Biochemist: The target is a membrane-anchored ubiquitin-fold protein from Pentapetalae, with this sequence: MAEVDDQLEIKFRLNDGSDIGPKAFPDATTVAALKETVISQWPREKENGPRTVKEVKLISAGKVLDNNKTVKDYRSPVSTLVDAVTTMHVIIQPLLTEKEKKPKDGDPKMNKCVCSIM

The starting design is a 68-residue minibinder: QRPRPSERDRRNYYFLRDIYRNLVRAQPGLSRAQRFRQMREFVELMEEQLEFTLFDENGEILFAFRRN

Computed backbone of the complex, before any changes:
Amino acid sequence: MAEVDDQLEIKFRLNDGSDIGPKAFPDATTVAALKETVISQWPREKENGPRTVKEVKLISAGKVLDNNKTVKDYRSPVSTLVDAVTTMHVIIQPLLTEKEKKPKDGDPKMNKCVCSIM
Amino acid sequence: QRPRPSERDRRNYYFLRDIYRNLVRAQPGLSRAQRFRQMREFVELMEEQLEFTLFDENGEILFAFRRN
């Protein structure tokens, strides 16, 4: 007999108010796997969705979820109400941050090439 | 003088409001200052310049946030 409380129904709310899911996930499901689900089920009628886990941030219960943790790590006793569907908010960050990476103001000093004389 | 909010600005506002409501429900022990600090981090994740005042269902101000 399966334990019903070892699963959590999750829906992923997009910034336009639409949802992916709800879908049930075991407590052991990693946050990375949740993000993979967002990627694979991104609605086709919308703009190009995320392609990698790095582009996806999930927010649940006021916390940004870490990829290396699981649903169980974030499951709150308060959110275990019967028939409760957990809403996770999705923020997409395109990997342009590597392409648009701002120059650091890290030039406080030179690693001296001063002593080199030709 | 001031531009009207875009549809994207409106969607971002309601998106953040929903996050705030879930935060309050799930973490009733947080102070208002702690809640606002967490919301600021979410705004920063969105990588957009936002300025908004969040209102509850009664029309009262829950918090006002301004991005520097």

Where do they meet?

Structural biologist: The binder's two helices lie across the target's sheet and adjoining loops. Binder Phe15, Ile19, Phe42 and Leu45 cover a largely nonpolar patch that includes target Ile59, Val64, His89 and Ile91, while binder Asp18 forms a salt bridge with target Arg13. These structures, and whether binding rises or falls, are computed predictions that no measurement has confirmed. Each step mutates the best binder so far, the template.

Biochemist: What happens with glutamine 38 to arginine, in the second helix?

Structural biologist: Predicted binding is about the same, so the template stays. Gln38 only grazes target Gly62, whereas the longer arginine hydrogen-bonds to its backbone. That bond may do little more than replace bonds to water.

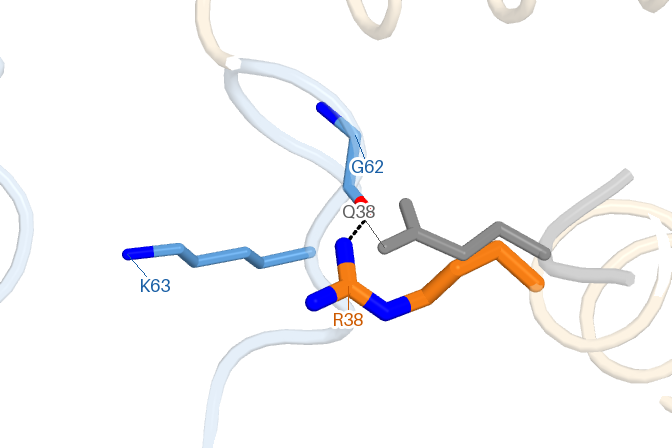
Glutamine 38 to arginine, with the old side chain gray, the new one orange, and target Gly62 and Lys63 blue. The close-ups each come from a single predicted structure, whose polar contacts are dashed; the text counts only contacts that most of the models share.

Biochemist: And asparagine 22 to threonine with arginine 25 to phenylalanine, in the first helix?

Structural biologist: The pair is predicted to bind far more weakly and is dropped. Asn22 lightly touches target Ala61, Thr87 and His89, and Arg25 has no regular partner. The variant cannot be placed reliably on the target. Threonine's branched side chain may strain the helix, but neither mutation is isolated.

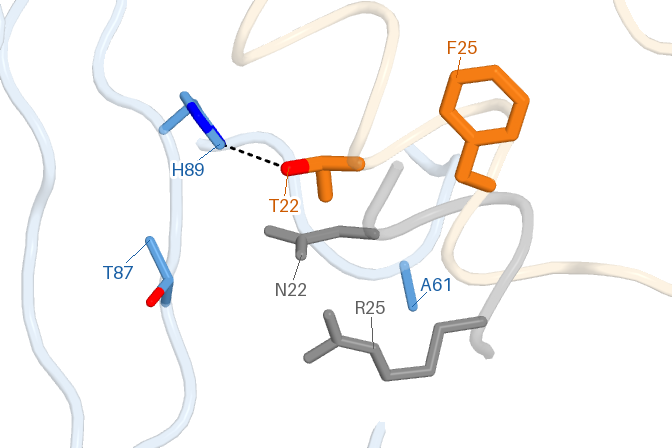
Asparagine 22 to threonine and arginine 25 to phenylalanine, with target Ala61, Thr87 and His89.

Biochemist: What about leucine 16 to alanine, glutamine 38 to glutamate and leucine 45 to asparagine?

Structural biologist: The predicted effect is strongly negative, with no dependable binding arrangement. In the template, second-helix Leu45 rests against target Val64 and Ile91, so polar asparagine plausibly spoils a hydrophobic contact. First-helix Leu16 has no lasting target contact and Gln38 has little, though their replacements could also contribute.

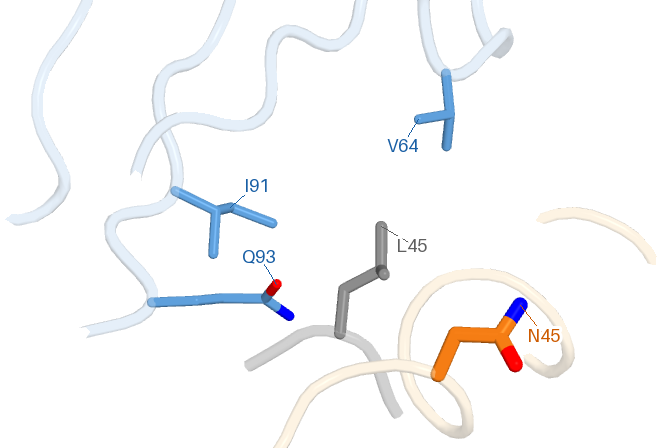
Leucine 45 to asparagine, overlaid on the template's pose, with target Val64, Ile91 and Gln93.

Biochemist: How does asparagine 22 to phenylalanine fare with methionine 46 to arginine?

Structural biologist: It is predicted to bind much more weakly, and its placement is uncertain. Met46, just past the second helix, lies against target Ile91, an unpromising neighbor for a charge. Phenylalanine might also crowd the space beside target Ala61 and His89. Either could be responsible.

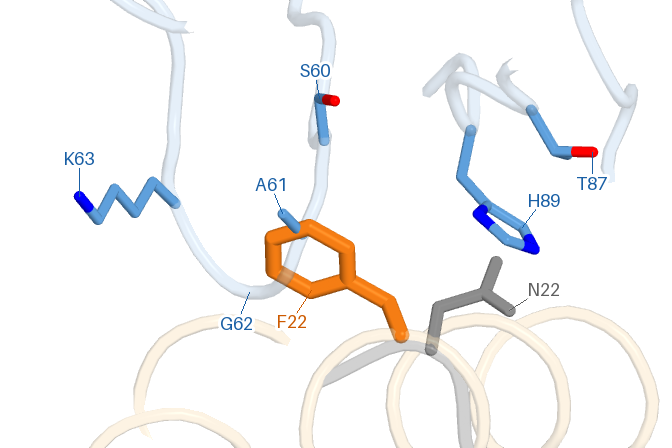
Asparagine 22 to phenylalanine, overlaid on the template's pose, with target Ala61, Gly62, Thr87 and His89.

Biochemist: Take asparagine 12 to aspartate, aspartate 18 to alanine and leucine 23 to isoleucine, all in the first helix.

Structural biologist: The predicted effect is again large and negative, leaving no trustworthy pose. Alanine cannot keep Asp18's salt bridge to target Arg13, which is a likely cost. However, Asn12 brushes target Asn15 and Leu23 sits against target Gly62, so those contacts may suffer too.

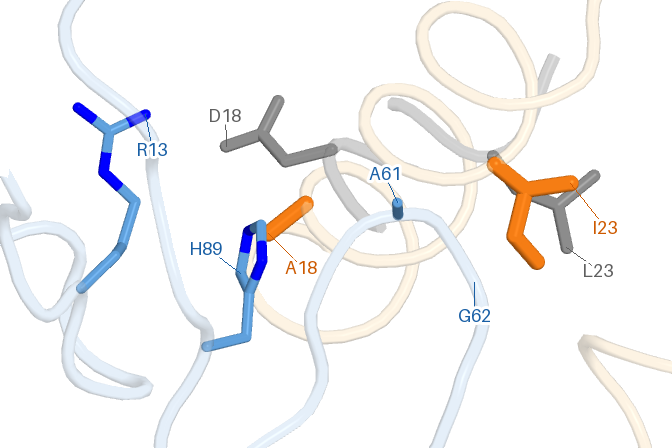
Aspartate 18 to alanine and leucine 23 to isoleucine, overlaid on the template's pose, with target Arg13, Ala61, Gly62 and His89.

Biochemist: And arginine 11 to tyrosine, aspartate 18 to glutamine and glutamate 47 to threonine?

Structural biologist: This variant is also predicted to bind far more weakly, without a settled position. In the template, first-helix Arg11 leans on target Asp16, and loop residue Glu47 skims target Gln93. Glutamine is polar but lacks Asp18's charge. Both steps removing that charge fare badly, suggesting that the salt bridge matters, although both include other mutations.

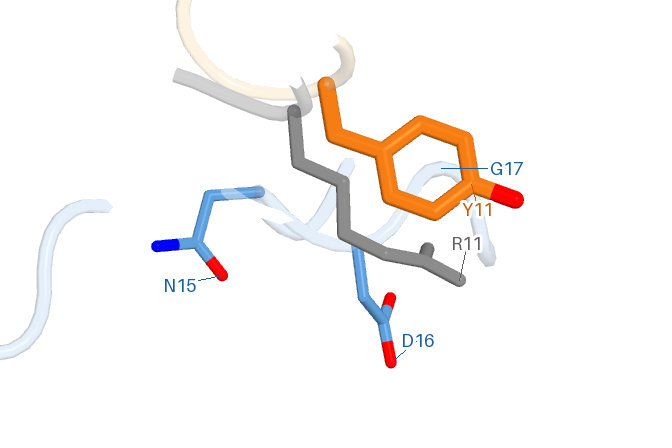
Arginine 11 to tyrosine, with target Asn15, Asp16 and Gly17.

Biochemist: What of arginine 11 to glycine, asparagine 22 to aspartate and glutamate 47 to arginine?

Structural biologist: The predicted effect is neutral, and the starting design remains the template. Gly11 gives up target Asp16, Asp22 keeps asparagine's light contacts, and Arg47 finds no stable partner. Elsewhere, gains such as a hydrogen bond from binder Asn12 to target Asn15 may offset losses such as binder Leu45's contact with target Val64.

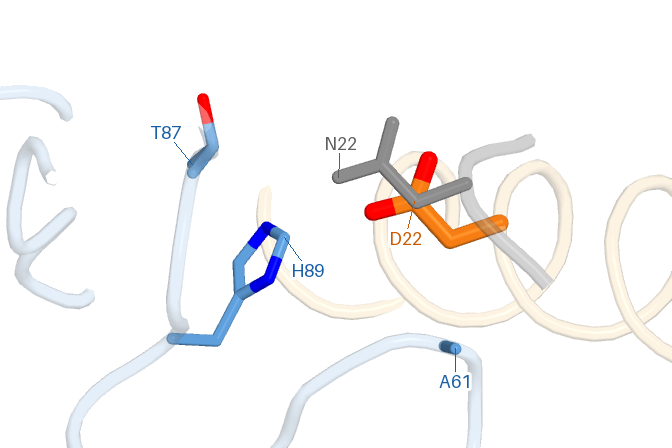
Asparagine 22 to aspartate, with target Ala61, Thr87 and His89.

Biochemist: What about arginine 4 to phenylalanine, leucine 23 to methionine and phenylalanine 42 to valine?

Structural biologist: This design is predicted to bind more tightly and becomes the template. The binder shifts, and flexible Met23 reaches target Ala61 as well as Gly62. The smaller Val42, in the second helix, keeps target Ile59 but releases Gly62 and Val64, while Phe4 in the opening loop makes no sustained contact. Binder Asp18 gains a hydrogen bond to target His89, and binder Ile19 leaves target Ile59. The helices may seat better, but no single mutation can take the credit.

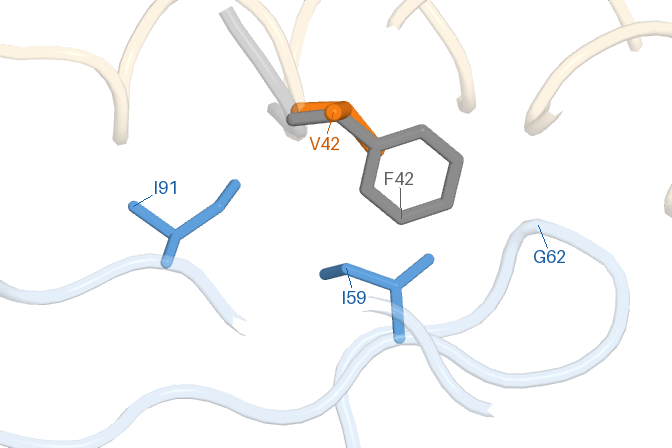
Phenylalanine 42 to valine, with the old binder overlaid on the new pose beside target Ile59, Gly62 and Ile91.

Biochemist: How about phenylalanine 15 to leucine, glutamate 51 to serine and phenylalanine 65 to methionine?

Structural biologist: The predicted effect is negative, so none is kept. First-helix Phe15 spans target Leu14, Asn15, His89 and Ile91, whereas leucine, in a shifted pose, reaches only His89. Losing the broad ring is the likeliest cause, since in the binder's strands Glu51 has no steady partner and Phe65 only grazes target Cys115.

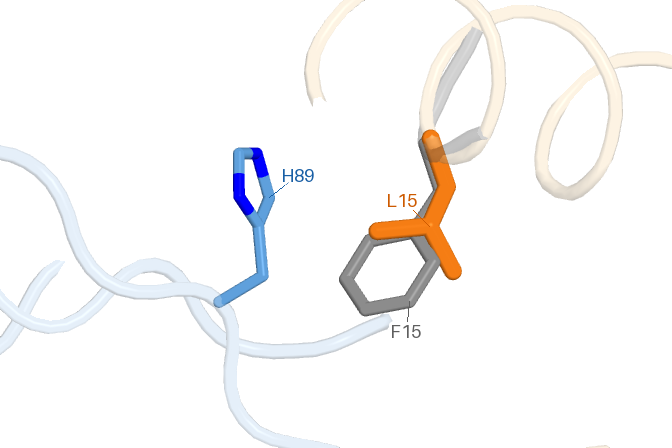
Phenylalanine 15 to leucine, with the old binder overlaid on the new pose beside target His89.

Biochemist: And glutamate 47 to aspartate with glutamate 51 to arginine?

Structural biologist: Predicted binding hardly changes, and the template stands. Asp47 trades faint contacts with target Gln93 and Pro94 for a salt bridge to target Lys102, while Arg51 stays unengaged. The pose moves and binder Asp18 loses its hydrogen bond to target His89, perhaps canceling any gain.

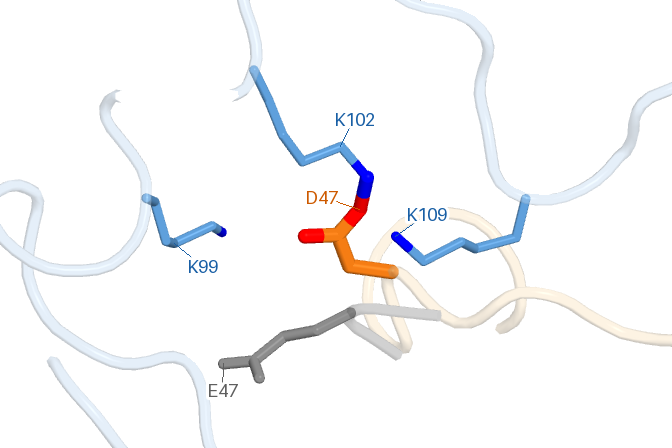
Glutamate 47 to aspartate, with the old binder overlaid on the new pose beside target Lys99, Lys102 and Lys109.

Biochemist: What does glutamine 38 to arginine do on this template?

Structural biologist: Its predicted effect is neutral here too, so it is left out. With the binder repositioned, arginine keeps the contact with target Gly62 and hydrogen-bonds to the backbone of Ala61. It also lies against target Lys63, where repulsion between positive charges may counter the benefit.

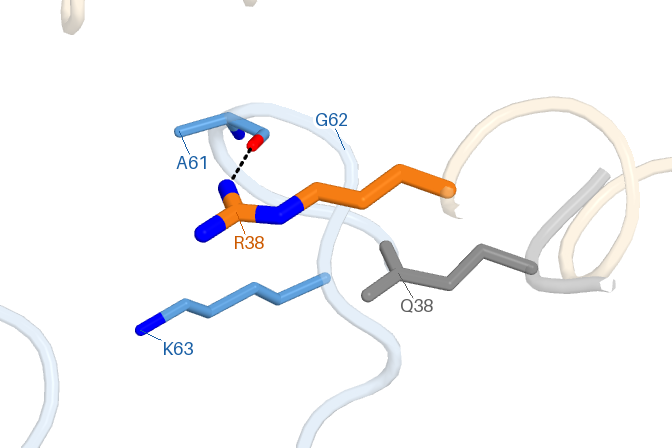
Glutamine 38 to arginine, with target Ala61, Gly62 and Lys63.

Biochemist: And arginine 40 to tryptophan, in the second helix?

Structural biologist: It is predicted to bind about as well as the template and is not retained. Neither side chain engages the target consistently, so the large ring apparently adds no useful surface. The pose shifts, and binder Asp18 loses its packing against target His89.

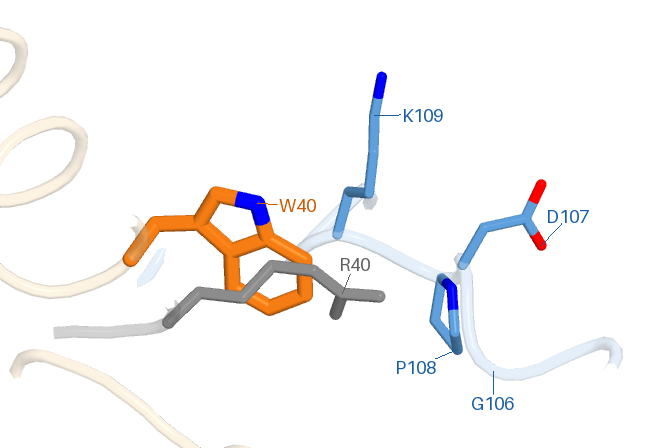
Arginine 40 to tryptophan, with target Gly106, Asp107, Pro108 and Lys109.

Biochemist: What about arginine 40 to tyrosine with asparagine 68 to leucine?

Structural biologist: The predicted effect is positive, and both enter the template. Unlike arginine, Tyr40 rests against Cys115 in the target's C-terminal tail, and an aromatic ring suits that sulfur-containing side chain. Position 68, at the binder's end, has no stable target contact before or after. The tyrosine contact could explain the gain, but the mutations come together.

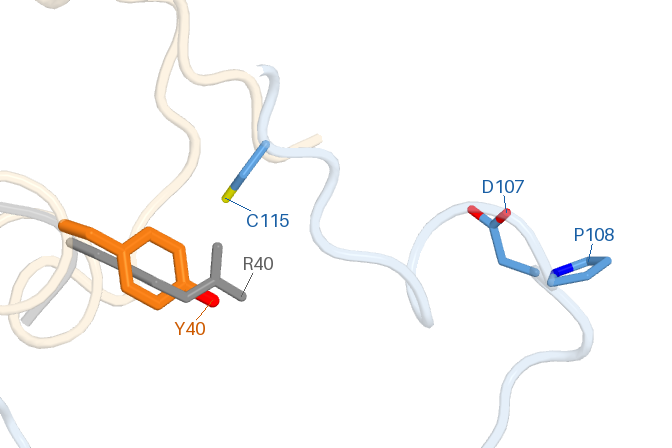
Arginine 40 to tyrosine, with target Asp107, Pro108 and Cys115.

Biochemist: How does glutamine 49 to isoleucine fare, in the loop before the first strand?

Structural biologist: It is predicted to bind more tightly and is carried forward. Gln49 has no regular partner, whereas isoleucine nestles against target Cys113. As the pose adjusts, binder Phe4, Asp9 and Tyr13 gain contacts with target Ile117, Cys113 and Cys115, respectively. This lone mutation earns the credit, probably because its nonpolar side chain helps seat the tail.

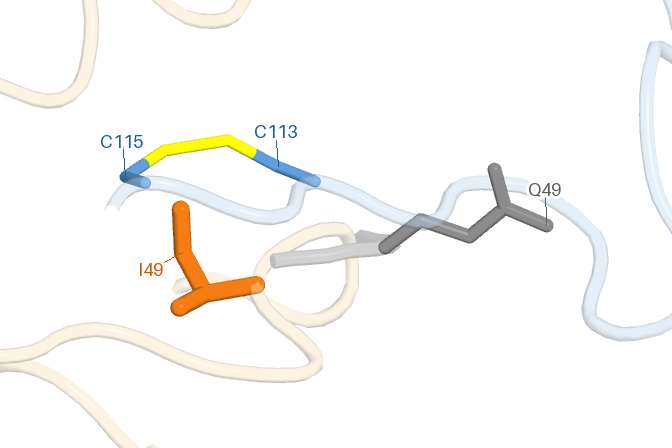
Glutamine 49 to isoleucine, with the old binder overlaid on the new pose beside target Cys113 and Cys115.

Biochemist: And isoleucine 19 to threonine, in the first helix?

Structural biologist: That variant is predicted to bind more weakly, so isoleucine stays. Ile19 presses against target His89, while threonine only skims Ile59, Gly62 and His89. Binder Ala26 also loses target Ala61. Threonine seems too small and polar to fill this part of the interface.

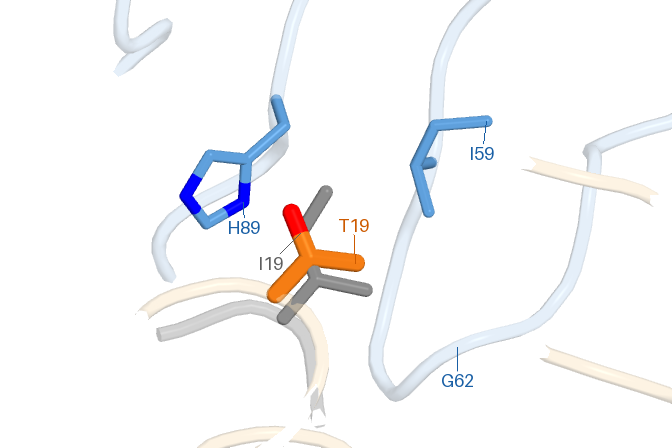
Isoleucine 19 to threonine, with target Ile59, Gly62 and His89.

Biochemist: What of arginine 2 to methionine with phenylalanine 55 to isoleucine?

Structural biologist: Little change in binding is predicted, and neither is adopted. Arg2, in the opening loop, brushes target Ile117, and first-strand Phe55 covers Ile117 and Met118. Neither replacement keeps those contacts, and in the altered pose binder Phe4 and Tyr13 also release Ile117. The tail's tip may therefore contribute little.

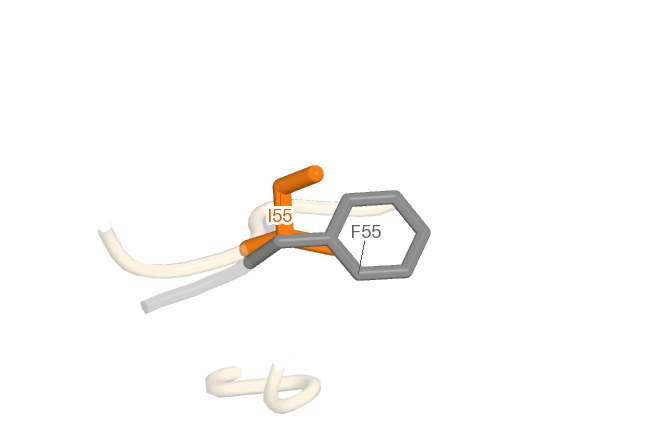
Phenylalanine 55 to isoleucine, with the old binder overlaid on the new pose and no target residue near enough to draw.

Biochemist: How about tyrosine 40 to arginine with glutamate 48 to aspartate?

Structural biologist: The predicted effect is neutral, so the template is unchanged. Tyr40 no longer contacts the target steadily in this template, and neither does arginine. Loop residue Glu48 has a backbone hydrogen bond to target Cys113, whereas Asp48 merely grazes target Met110. Backbone bonds from binder Leu50 and Glu51 to target Cys113 and Cys115 also disappear. The contacts do not explain why this costs so little.

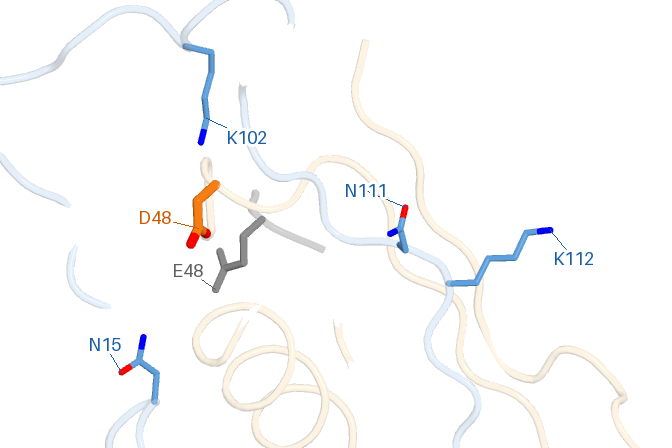
Glutamate 48 to aspartate, with target Asn15, Lys102, Asn111 and Lys112.

Biochemist: Which design ranks highest overall?

Structural biologist: The one carrying Phe4, Met23, Tyr40, Val42, Ile49 and Leu68. It is predicted to bind far more tightly than the start, with a confidently modeled interface: QRPFPSERDRRNYYFLRDIYRNMVRAQPGLSRAQRFRQMYEVVELMEEILEFTLFDENGEILFAFRRL

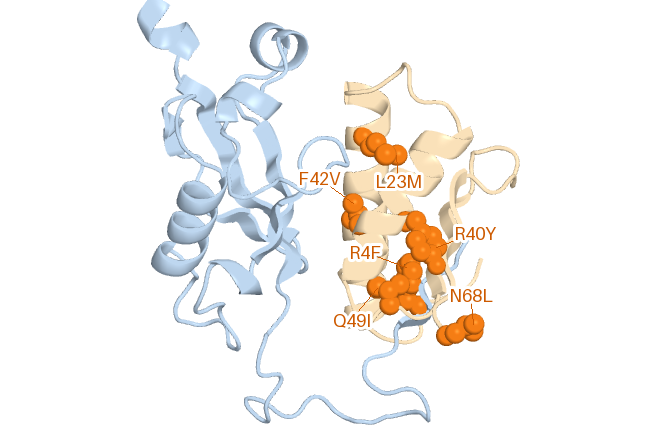
The whole final complex, with the target pale blue, the binder pale orange and side chains that differ from the start as orange spheres.

Biochemist: So what does this target want from a binder?

Structural biologist: On its sheet, the predictions favor a broad aromatic ring at binder position 15 and a substantial nonpolar side chain at 19. They also favor an acid at 18 facing target Arg13, and hydrophobic residues at 45 and 46 over target Ile91. Methionine at 23 and valine at 42 do well together, near target Ala61 and Ile59. Of these positions, only 19 is varied alone.

At the target's tail, the predictions favor nonpolar isoleucine at 49 against Cys113. Nearby, binder Glu48, Leu50, Glu51 and Thr53 pair with the tail's backbone, though some of those bonds appear dispensable.

They argue against shrinking Phe15, neutralizing Asp18 or putting polar groups on the hydrophobic patch. Extra hydrogen bonds or salt bridges at the rim, as at binder positions 38 and 47, bring no clear predicted gain.